Student: The target is DNA polymerase III subunit chi from Legionellales.

Target sequence: MSPIRVDFYLLASSLPESRWLVACRLIEKAYTKGHTIFVFCDNQQQAEYLDELLWTFKDDSFIPHNLQGEGPEPPPPVQIGYQKEPRGFTDILLNLSTNIPIFYTRFKRVIELVSNVEHEKEVSRLHYKKYRNKGCALHTHSIE

Starting minibinder sequence: SRRFYELAERLREVFRRGMGEAEVRESYSLLRQMKKIVLEEKDKEEKRILRDLLIEFHKELVAQ

Predicted complex (target, then binder):
């Protein structure tokens, strides 16, 4: 079995909206390459915010997505949640939570964003150590 | 809205013609127009119904 790949994307900006817009860009890229993506958020407010942002961040885009628990079945290729392990998603996990969900082990690839804010960098360092200790294949990238 | 369903009917007609490059482009153009209508919908329940339909039409498109 291949180790789970974990990609850390280092953001240049410390602006709060930057991480959300970068998340949308990464989701779009993965979707257009034919991947399915589950996005894990801290709470319902964040999940609903991203859900709406994905519809509106680019006028000429079409990224089919919904919130976990919504229909229809089967789910669209992008789904956003904040509580439970998703059904039918085993490709890419975009982790936007301060926690690593225990179900990350079901995915081929995990994506983490590293905000350019010191206390958020500390959370990312803890995630990095946990993935490393679990034998994941770690990669780090800069993103504008 | 009636406009959404009119566009949906046109989309199904495009599917029936057989899916070459022109038909794929036309399908995505129709889906983007339908998306705009959904974003303007004020009724939360109706908006959810329309979003679910967009997802279903996209599934039909990619199954071609």
């Amino acid at each position: 079995m291949s180790p789970i790949r974990v990609d850390f994307y280092l953001l240049a900006s410390s602006l709060p909206e930057s991480r959300w817009l970068v998340a949308c860009r990464l989701i779009e890229k993965a979707y257009t390459k034919g991947h399915t993506i589950f996005v894990f958020c801290d709470n319902q407010q964040q999940a609903e915010y991203l859900d709406e942002l994905l519809w509106t961040f680019k006028d000429d885009s079409f990224i089919p997505h919904n919130l976990q628990g919504e229909g229809p079945e089967p789910p669209p290729p992008v789904q956003i949640g904040y509580q439970k392990e998703p059904r039918g998603f085993t490709d890419i996990l975009l982790n936007l939570s301060t926690n690593i969900p225990i179900f990350y082990t079901r995915f081929k690839r995990v994506i983490e964003l590293v905000s350019n804010v010191e206390h958020e960098k500390e959370v990312s360092r803890l995630h990095y150590k946990k993935y490393r200790n679990k034998g994941c294949a770690l990669h780090t990238h800069s993103i504008e | 809205s009636r406009r959404f369903y009119e566009l949906a009917e046109r989309l199904r007609e495009v599917f029936r013609r057989g899916m070459g490059e022109a038909e794929v482009r036309e399908s995505y153009s129709l889906l983007r127009q339908m998306k705009k209508i959904v974003l303007e919908e004020k009724d939360k329940e109706e908006k959810r119904i329309l979003r679910d339909l967009l997802i279903e039409f996209h599934k039909e498109l990619v199954a071609q």

All structures and outcomes here are computed predictions about the binding interface, not measurements. What does p.Lys35Val + p.Arg48Glu + p.Asp52Asn do to the binder?

Tutor: It is predicted to bind much more weakly, and no reliable pose emerges. Binder Lys35 starts out hydrogen bonding to the backbone of target Trp55, Lys58 and Ser61. Valine cannot do that, though the other mutations may also hurt. The starting design remains the template, our best design so far.

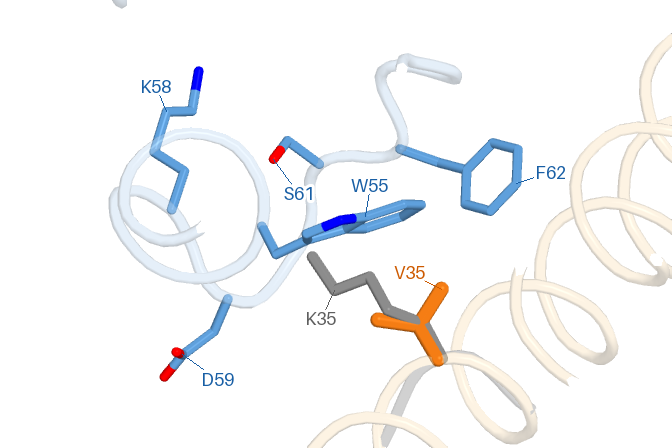
Binder p.Lys35Val overlaid on the template's pose, with the old side chain gray, the new one orange, and target Trp55, Lys58 and Ser61 blue. These views use one predicted model apiece and draw its polar contacts as dashes; only those that persist from model to model count as bonds in the text.

Student: What about p.Asp52Pro + p.Glu56Asp + p.His58Asp?

Tutor: Predicted binding is far weaker, with no dependable pose. Proline probably disrupts the binder's third helix, while aspartate at 58 removes a ring that hydrogen bonds to target Tyr31 and rests against Phe62 and Pro64.

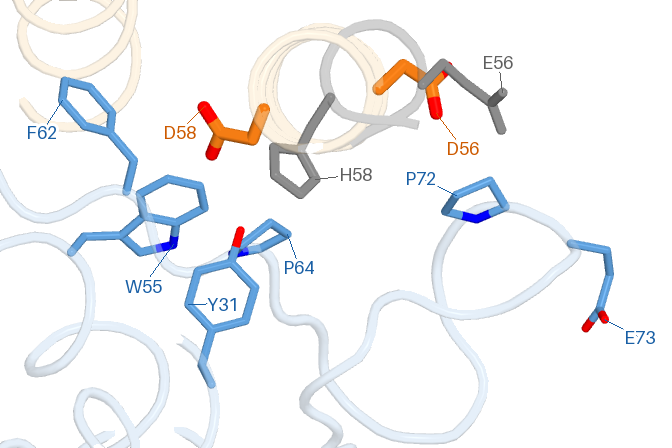
Binder p.His58Asp + p.Glu56Asp with target Tyr31, Phe62, Pro64 and Pro72.

Student: And p.Arg51Tyr + p.Ile55Asn + p.His58Phe?

Tutor: This too is predicted to bind much more weakly. Its placement is uncertain, but tyrosine cannot keep binder Arg51's salt bridge to target Asp51, and asparagine seems a poor substitute for binder Ile55 against target Pro72 and Pro76.

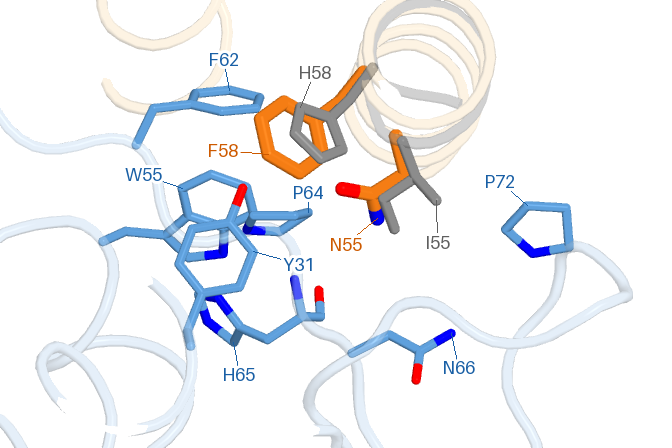
Binder p.His58Phe + p.Ile55Asn overlaid on the template's pose, with target Tyr31, Pro64 and Pro72.

Student: How does p.Arg48Ala + p.Arg51Trp + p.Leu54Ile fare?

Tutor: Much weaker binding is predicted, without a trustworthy pose. The binder again gives up its salt bridge to target Asp51, a plausible cause, although this round cannot separate the mutations.

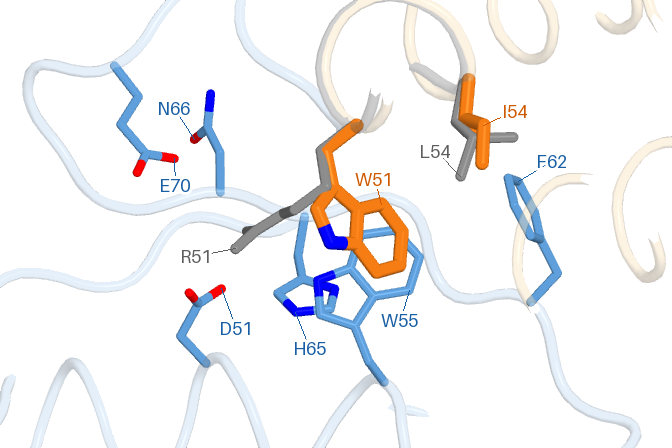
Binder p.Arg51Trp + p.Leu54Ile overlaid on the template's pose, with target Asp51, Trp55 and Phe62.

Student: What about p.Ser27Ile + p.Leu31Met + p.Leu54Ile?

Tutor: It is predicted to bind much more tightly and becomes the template. Like the leucines they replace, binder Met31 lies against target Phe62, and binder Ile54 against target Trp55 and Phe62. Their shapes may suit these aromatic rings better, though no mutation can be credited alone. Binder position 27 has no consistent target contact before or after. Elsewhere, binder Tyr28 gains target Asp60 and Phe62, while binder Asp52 and Ile55 lose target Pro72.

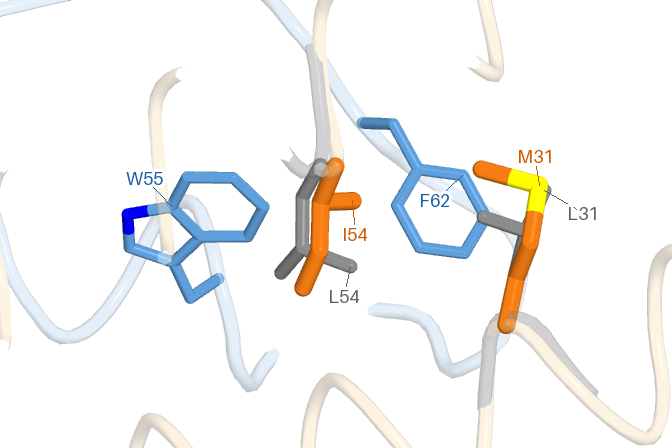
Binder p.Leu54Ile + p.Leu31Met with target Trp55 and Phe62, the old binder overlaid on the new pose.

Student: What follows from p.Met31Trp + p.Leu39Met + p.His58Asn?

Tutor: Binding is expected to be far weaker. Binder Trp31 and Asn58 still reach target Phe62, and position 39 keeps target Trp55 while trading Thr56 for Glu52. Binder Tyr28 loses target Asp60 and Phe62, perhaps because the bulky tryptophan nearby crowds it out.

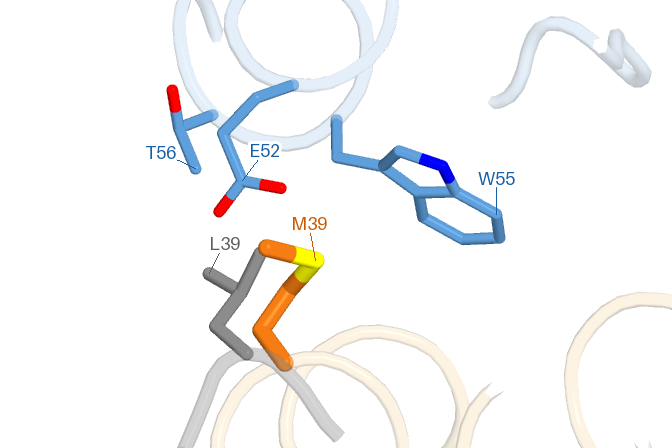
Binder p.Leu39Met with target Glu52, Trp55 and Thr56.

Student: And p.Met31Leu + p.His58Arg + p.Ala63Gly?

Tutor: That variant is predicted to bind more weakly. Binder positions 31 and 58 still touch target Phe62, but binder Arg51 loses a hydrogen bond to the backbone of target His65. Binder position 63 has no lasting target contact, though glycine could loosen the helix.

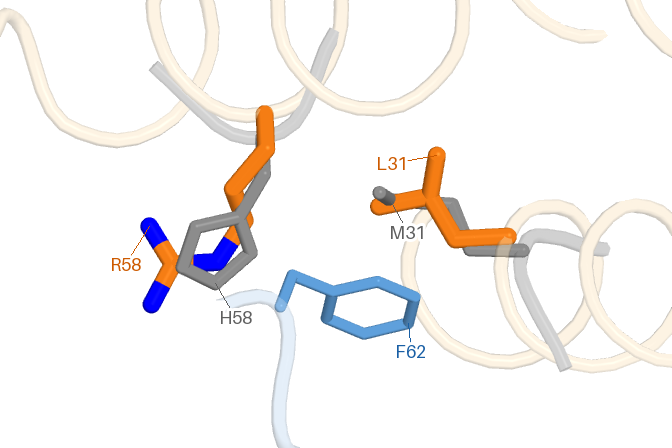
Binder p.Met31Leu + p.His58Arg with target Phe62.

Student: How does p.Arg32Glu + p.Lys59Phe + p.Leu61Arg fare?

Tutor: It is predicted to bind more tightly, so all three mutations enter the template. Binder position 32 gives up a salt bridge to target Asp60 and settles against Phe62. Binder Phe59 meets target Pro74, whereas the previous template's lysine had no regular partner. Aromatic rings often stack well on proline, which may contribute. Binder position 61 stays off the interface, while binder Lys47 and Leu50 gain contact with target Trp55.

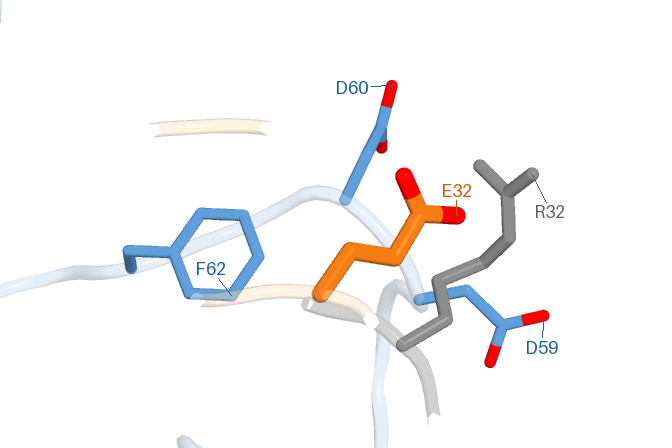
Binder p.Arg32Glu with target Asp59, Asp60 and Phe62.

Student: What does p.Glu32Asp + p.His58Asp + p.Phe59Val do?

Tutor: It weakens predicted binding greatly and leaves the pose unresolved. In this template, binder His58 hydrogen bonds to target Tyr31 and nestles against Pro64 and Pro77. Aspartate probably suits that largely nonpolar patch poorly, and valine offers target Pro74 less surface than phenylalanine.

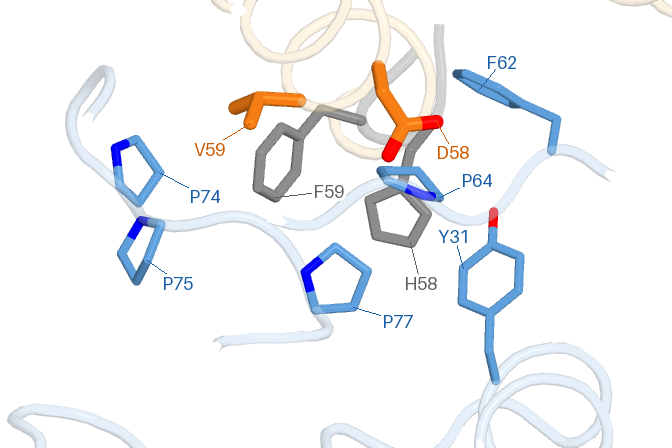
Binder p.His58Asp + p.Phe59Val with target Tyr31, Pro64, Pro74 and Pro77.

Student: And p.Glu21Lys + p.Phe57Leu + p.Phe59Gln?

Tutor: The design is predicted to bind much more weakly. Binder Gln59 still touches target Pro74 and even adds hydrogen bonds to the backbone there and at Pro75. However, binder Tyr28, Glu32 and Lys35 all lose target Phe62. Binder positions 21 and 57 make no consistent target contact, so any effect of theirs is presumably indirect.

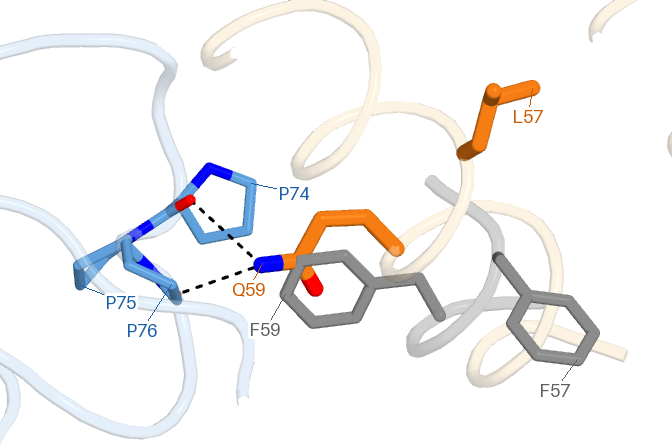
Binder p.Phe59Gln + p.Phe57Leu with target Pro74, Pro75 and Pro76.

Student: What about p.Glu32Ile + p.Leu39His + p.Arg51Leu?

Tutor: Modelled binding is far weaker, and the binder cannot be placed reliably. The template's Arg51 pairs with target Asp51, hydrogen bonds to the His65 backbone and lies along Trp55 and Asn66. Leucine could supply only the nonpolar part of that.

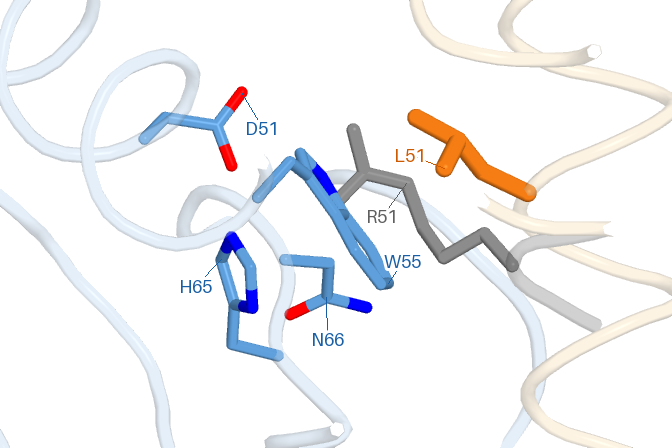
Binder p.Arg51Leu with target Asp51, Trp55, His65 and Asn66.

Student: What happens with p.Leu39Phe + p.Ile54Phe + p.His58Ala?

Tutor: It is predicted to bind far more weakly, with no settled pose. Binder Ile54 fits among target Trp55, Phe62 and Pro64, where phenylalanine may be too large. Alanine at 58 also cannot hydrogen bond to target Tyr31.

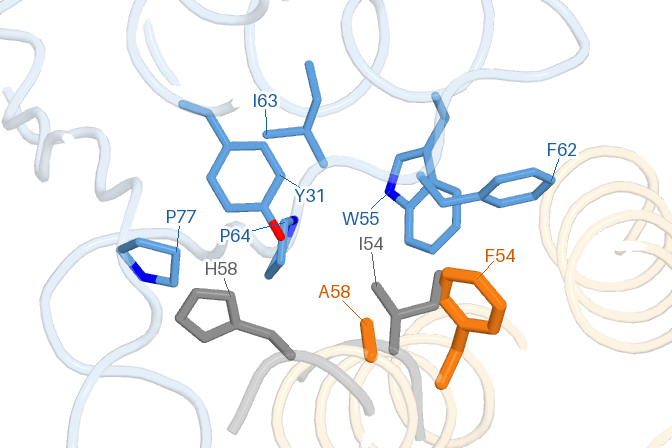
Binder p.Ile54Phe + p.His58Ala overlaid on the template's pose, with target Tyr31, Trp55, Phe62 and Pro64.

Student: And p.Lys47Asn + p.Arg51Asn + p.Ile55Met?

Tutor: Predicted affinity falls sharply, and the new contacts are uncertain. In the template, binder Lys47 and Arg51 form salt bridges with target Glu52 and Asp51 respectively. Short, neutral asparagines can replace neither, which likely matters on this acidic stretch of helix.

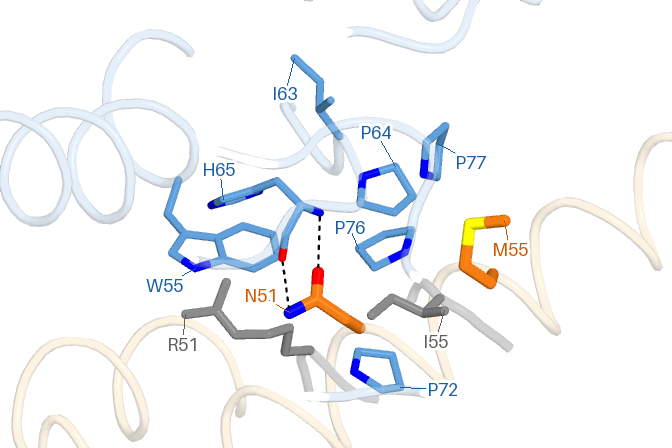
Binder p.Arg51Asn + p.Ile55Met with target Trp55, Pro64, His65 and Pro76.

Student: How about p.Tyr28His + p.Leu50Ile + p.Ile55Tyr?

Tutor: This one is predicted to bind more weakly. Binder Tyr55 keeps target Pro76, swaps Pro64 for Pro72 and hydrogen bonds to the Pro74 backbone, while binder Ile50 retains target Trp55. But binder His28 only grazes target Phe62 and binder Glu32 loses it, which may outweigh the added bond.

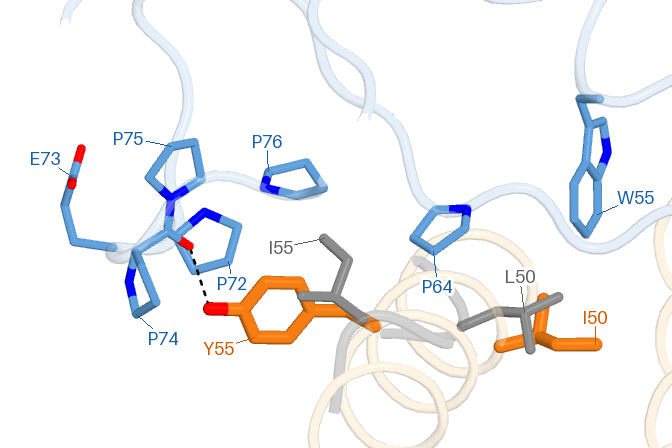
Binder p.Ile55Tyr + p.Leu50Ile with target Trp55, Pro72, Pro74 and Pro76.

Student: And p.Tyr28His + p.Leu50Tyr + p.Arg51Ala?

Tutor: The prediction is much weaker binding, with no convincing pose. Alanine has neither the charge nor the reach of binder Arg51, and tyrosine at 50 might crowd target Trp55.

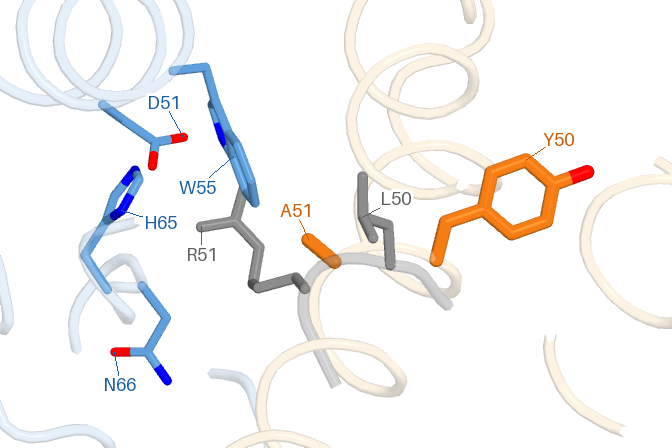
Binder p.Arg51Ala + p.Leu50Tyr with target Asp51, Trp55 and His65.

Student: What does p.Leu39Val + p.Ile54Ala + p.His58Phe give?

Tutor: A design expected to bind far more weakly, whose pose is in doubt. Binder Ala54 probably leaves a gap beside target Trp55 and Phe62. Phenylalanine keeps a ring at 58 but lacks histidine's means of hydrogen bonding to target Tyr31.

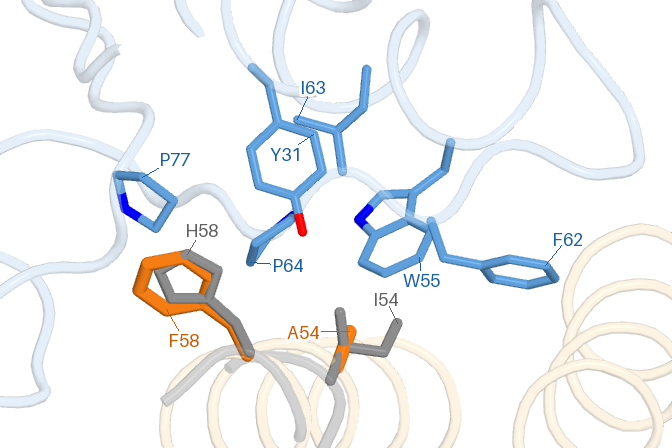
Binder p.His58Phe + p.Ile54Ala with target Tyr31, Trp55, Phe62 and Pro64.

Student: What about p.Tyr28Asn + p.Leu50Met + p.Phe59Leu?

Tutor: Computed binding weakens greatly, and no clear arrangement emerges. The binder loses the aromatic rings that meet target Phe62 and Pro74. That suggests their broad faces matter, although position 50, beside target Trp55, changes too.

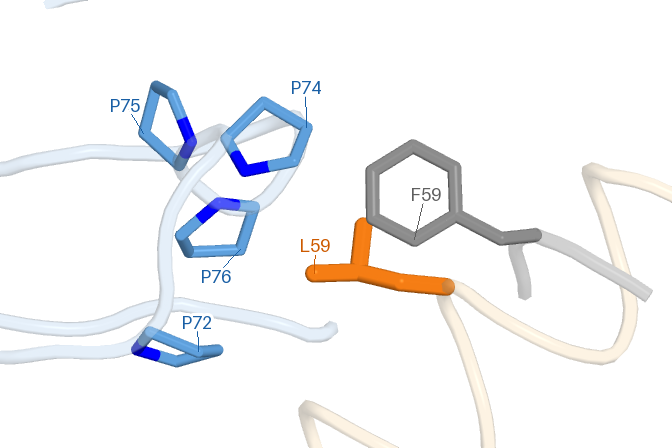
Binder p.Phe59Leu with target Pro72, Pro74, Pro75 and Pro76.

Student: And p.Glu32Val + p.Leu39Thr + p.Asp52Tyr?

Tutor: It is predicted to bind about as tightly, so the template stays. Binder Val32 keeps the contact with target Phe62, suggesting that a negative charge is unnecessary there. Binder Thr39 loses target Thr56, while binder Tyr52 touches target Gly71, where aspartate only brushed Pro72. These changes may be minor or may cancel.

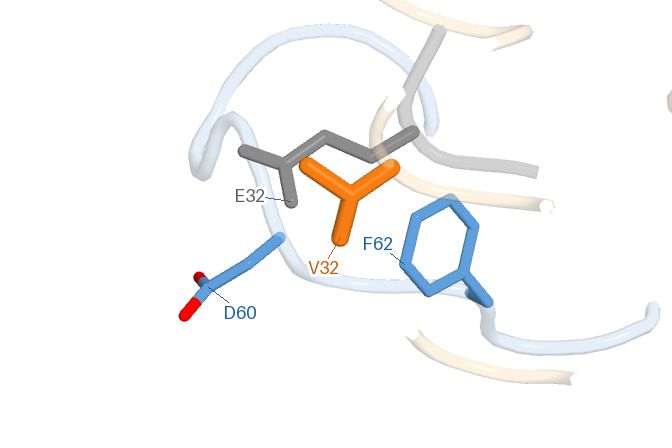
Binder p.Glu32Val with target Asp60 and Phe62.

Student: How does p.Arg51Lys + p.Asp52Trp + p.His58Ile fare?

Tutor: It is predicted to bind much more weakly, with no credible pose. Lysine preserves the charge at binder position 51 but may not reproduce arginine's hydrogen bonding. Since binder His58 is also replaced, this round cannot show whether lysine alone would serve.

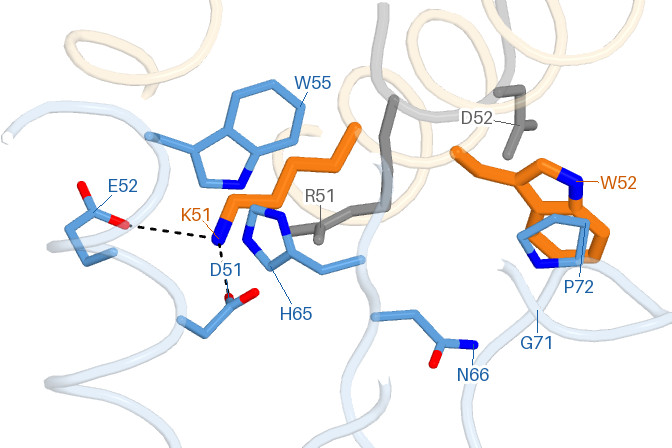
Binder p.Arg51Lys + p.Asp52Trp with target Asp51, Trp55, His65 and Pro72.

Student: Which design comes out best overall?

Tutor: The template carrying p.Ser27Ile + p.Leu31Met + p.Arg32Glu + p.Leu54Ile + p.Lys59Phe + p.Leu61Arg. It is predicted to bind much more tightly than the start, with a confidently modelled interface.

Its sequence: SRRFYELAERLREVFRRGMGEAEVREIYSLMEQMKKIVLEEKDKEEKRILRDLIIEFHFERVAQ

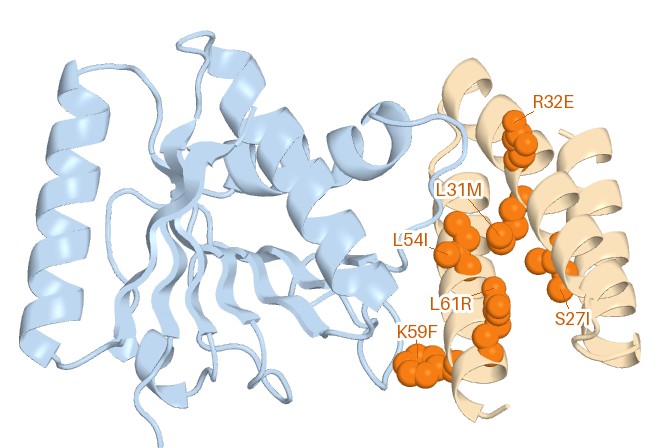
The whole final complex, with the target pale blue, the binder pale orange and side chains that differ from the start as orange spheres.

Student: So what does this target want from a binder?

Tutor: The predictions favor close nonpolar cover of target Trp55 and Phe62, supplied by binder Tyr28, Met31, Leu50 and Ile54. Around that, they favor long, positive side chains: binder Lys35 for the target backbone at Trp55 and the following loop, binder Lys47 for target Glu52, and binder Arg51 for target Asp51. The target's proline-rich loops suit the binder's aliphatic Ile55, aromatic Phe59 and His58, whose ring also hydrogen bonds to target Tyr31. Binder positions 32, 39 and 52 look more tolerant.

Because mutations always come in groups, these preferences are inferences. Still, the predictions argue against replacing binder Lys35, Arg51 or His58, making position 54 much larger or smaller, putting proline in the third helix, or gaining hydrogen bonds at the cost of cover on target Phe62.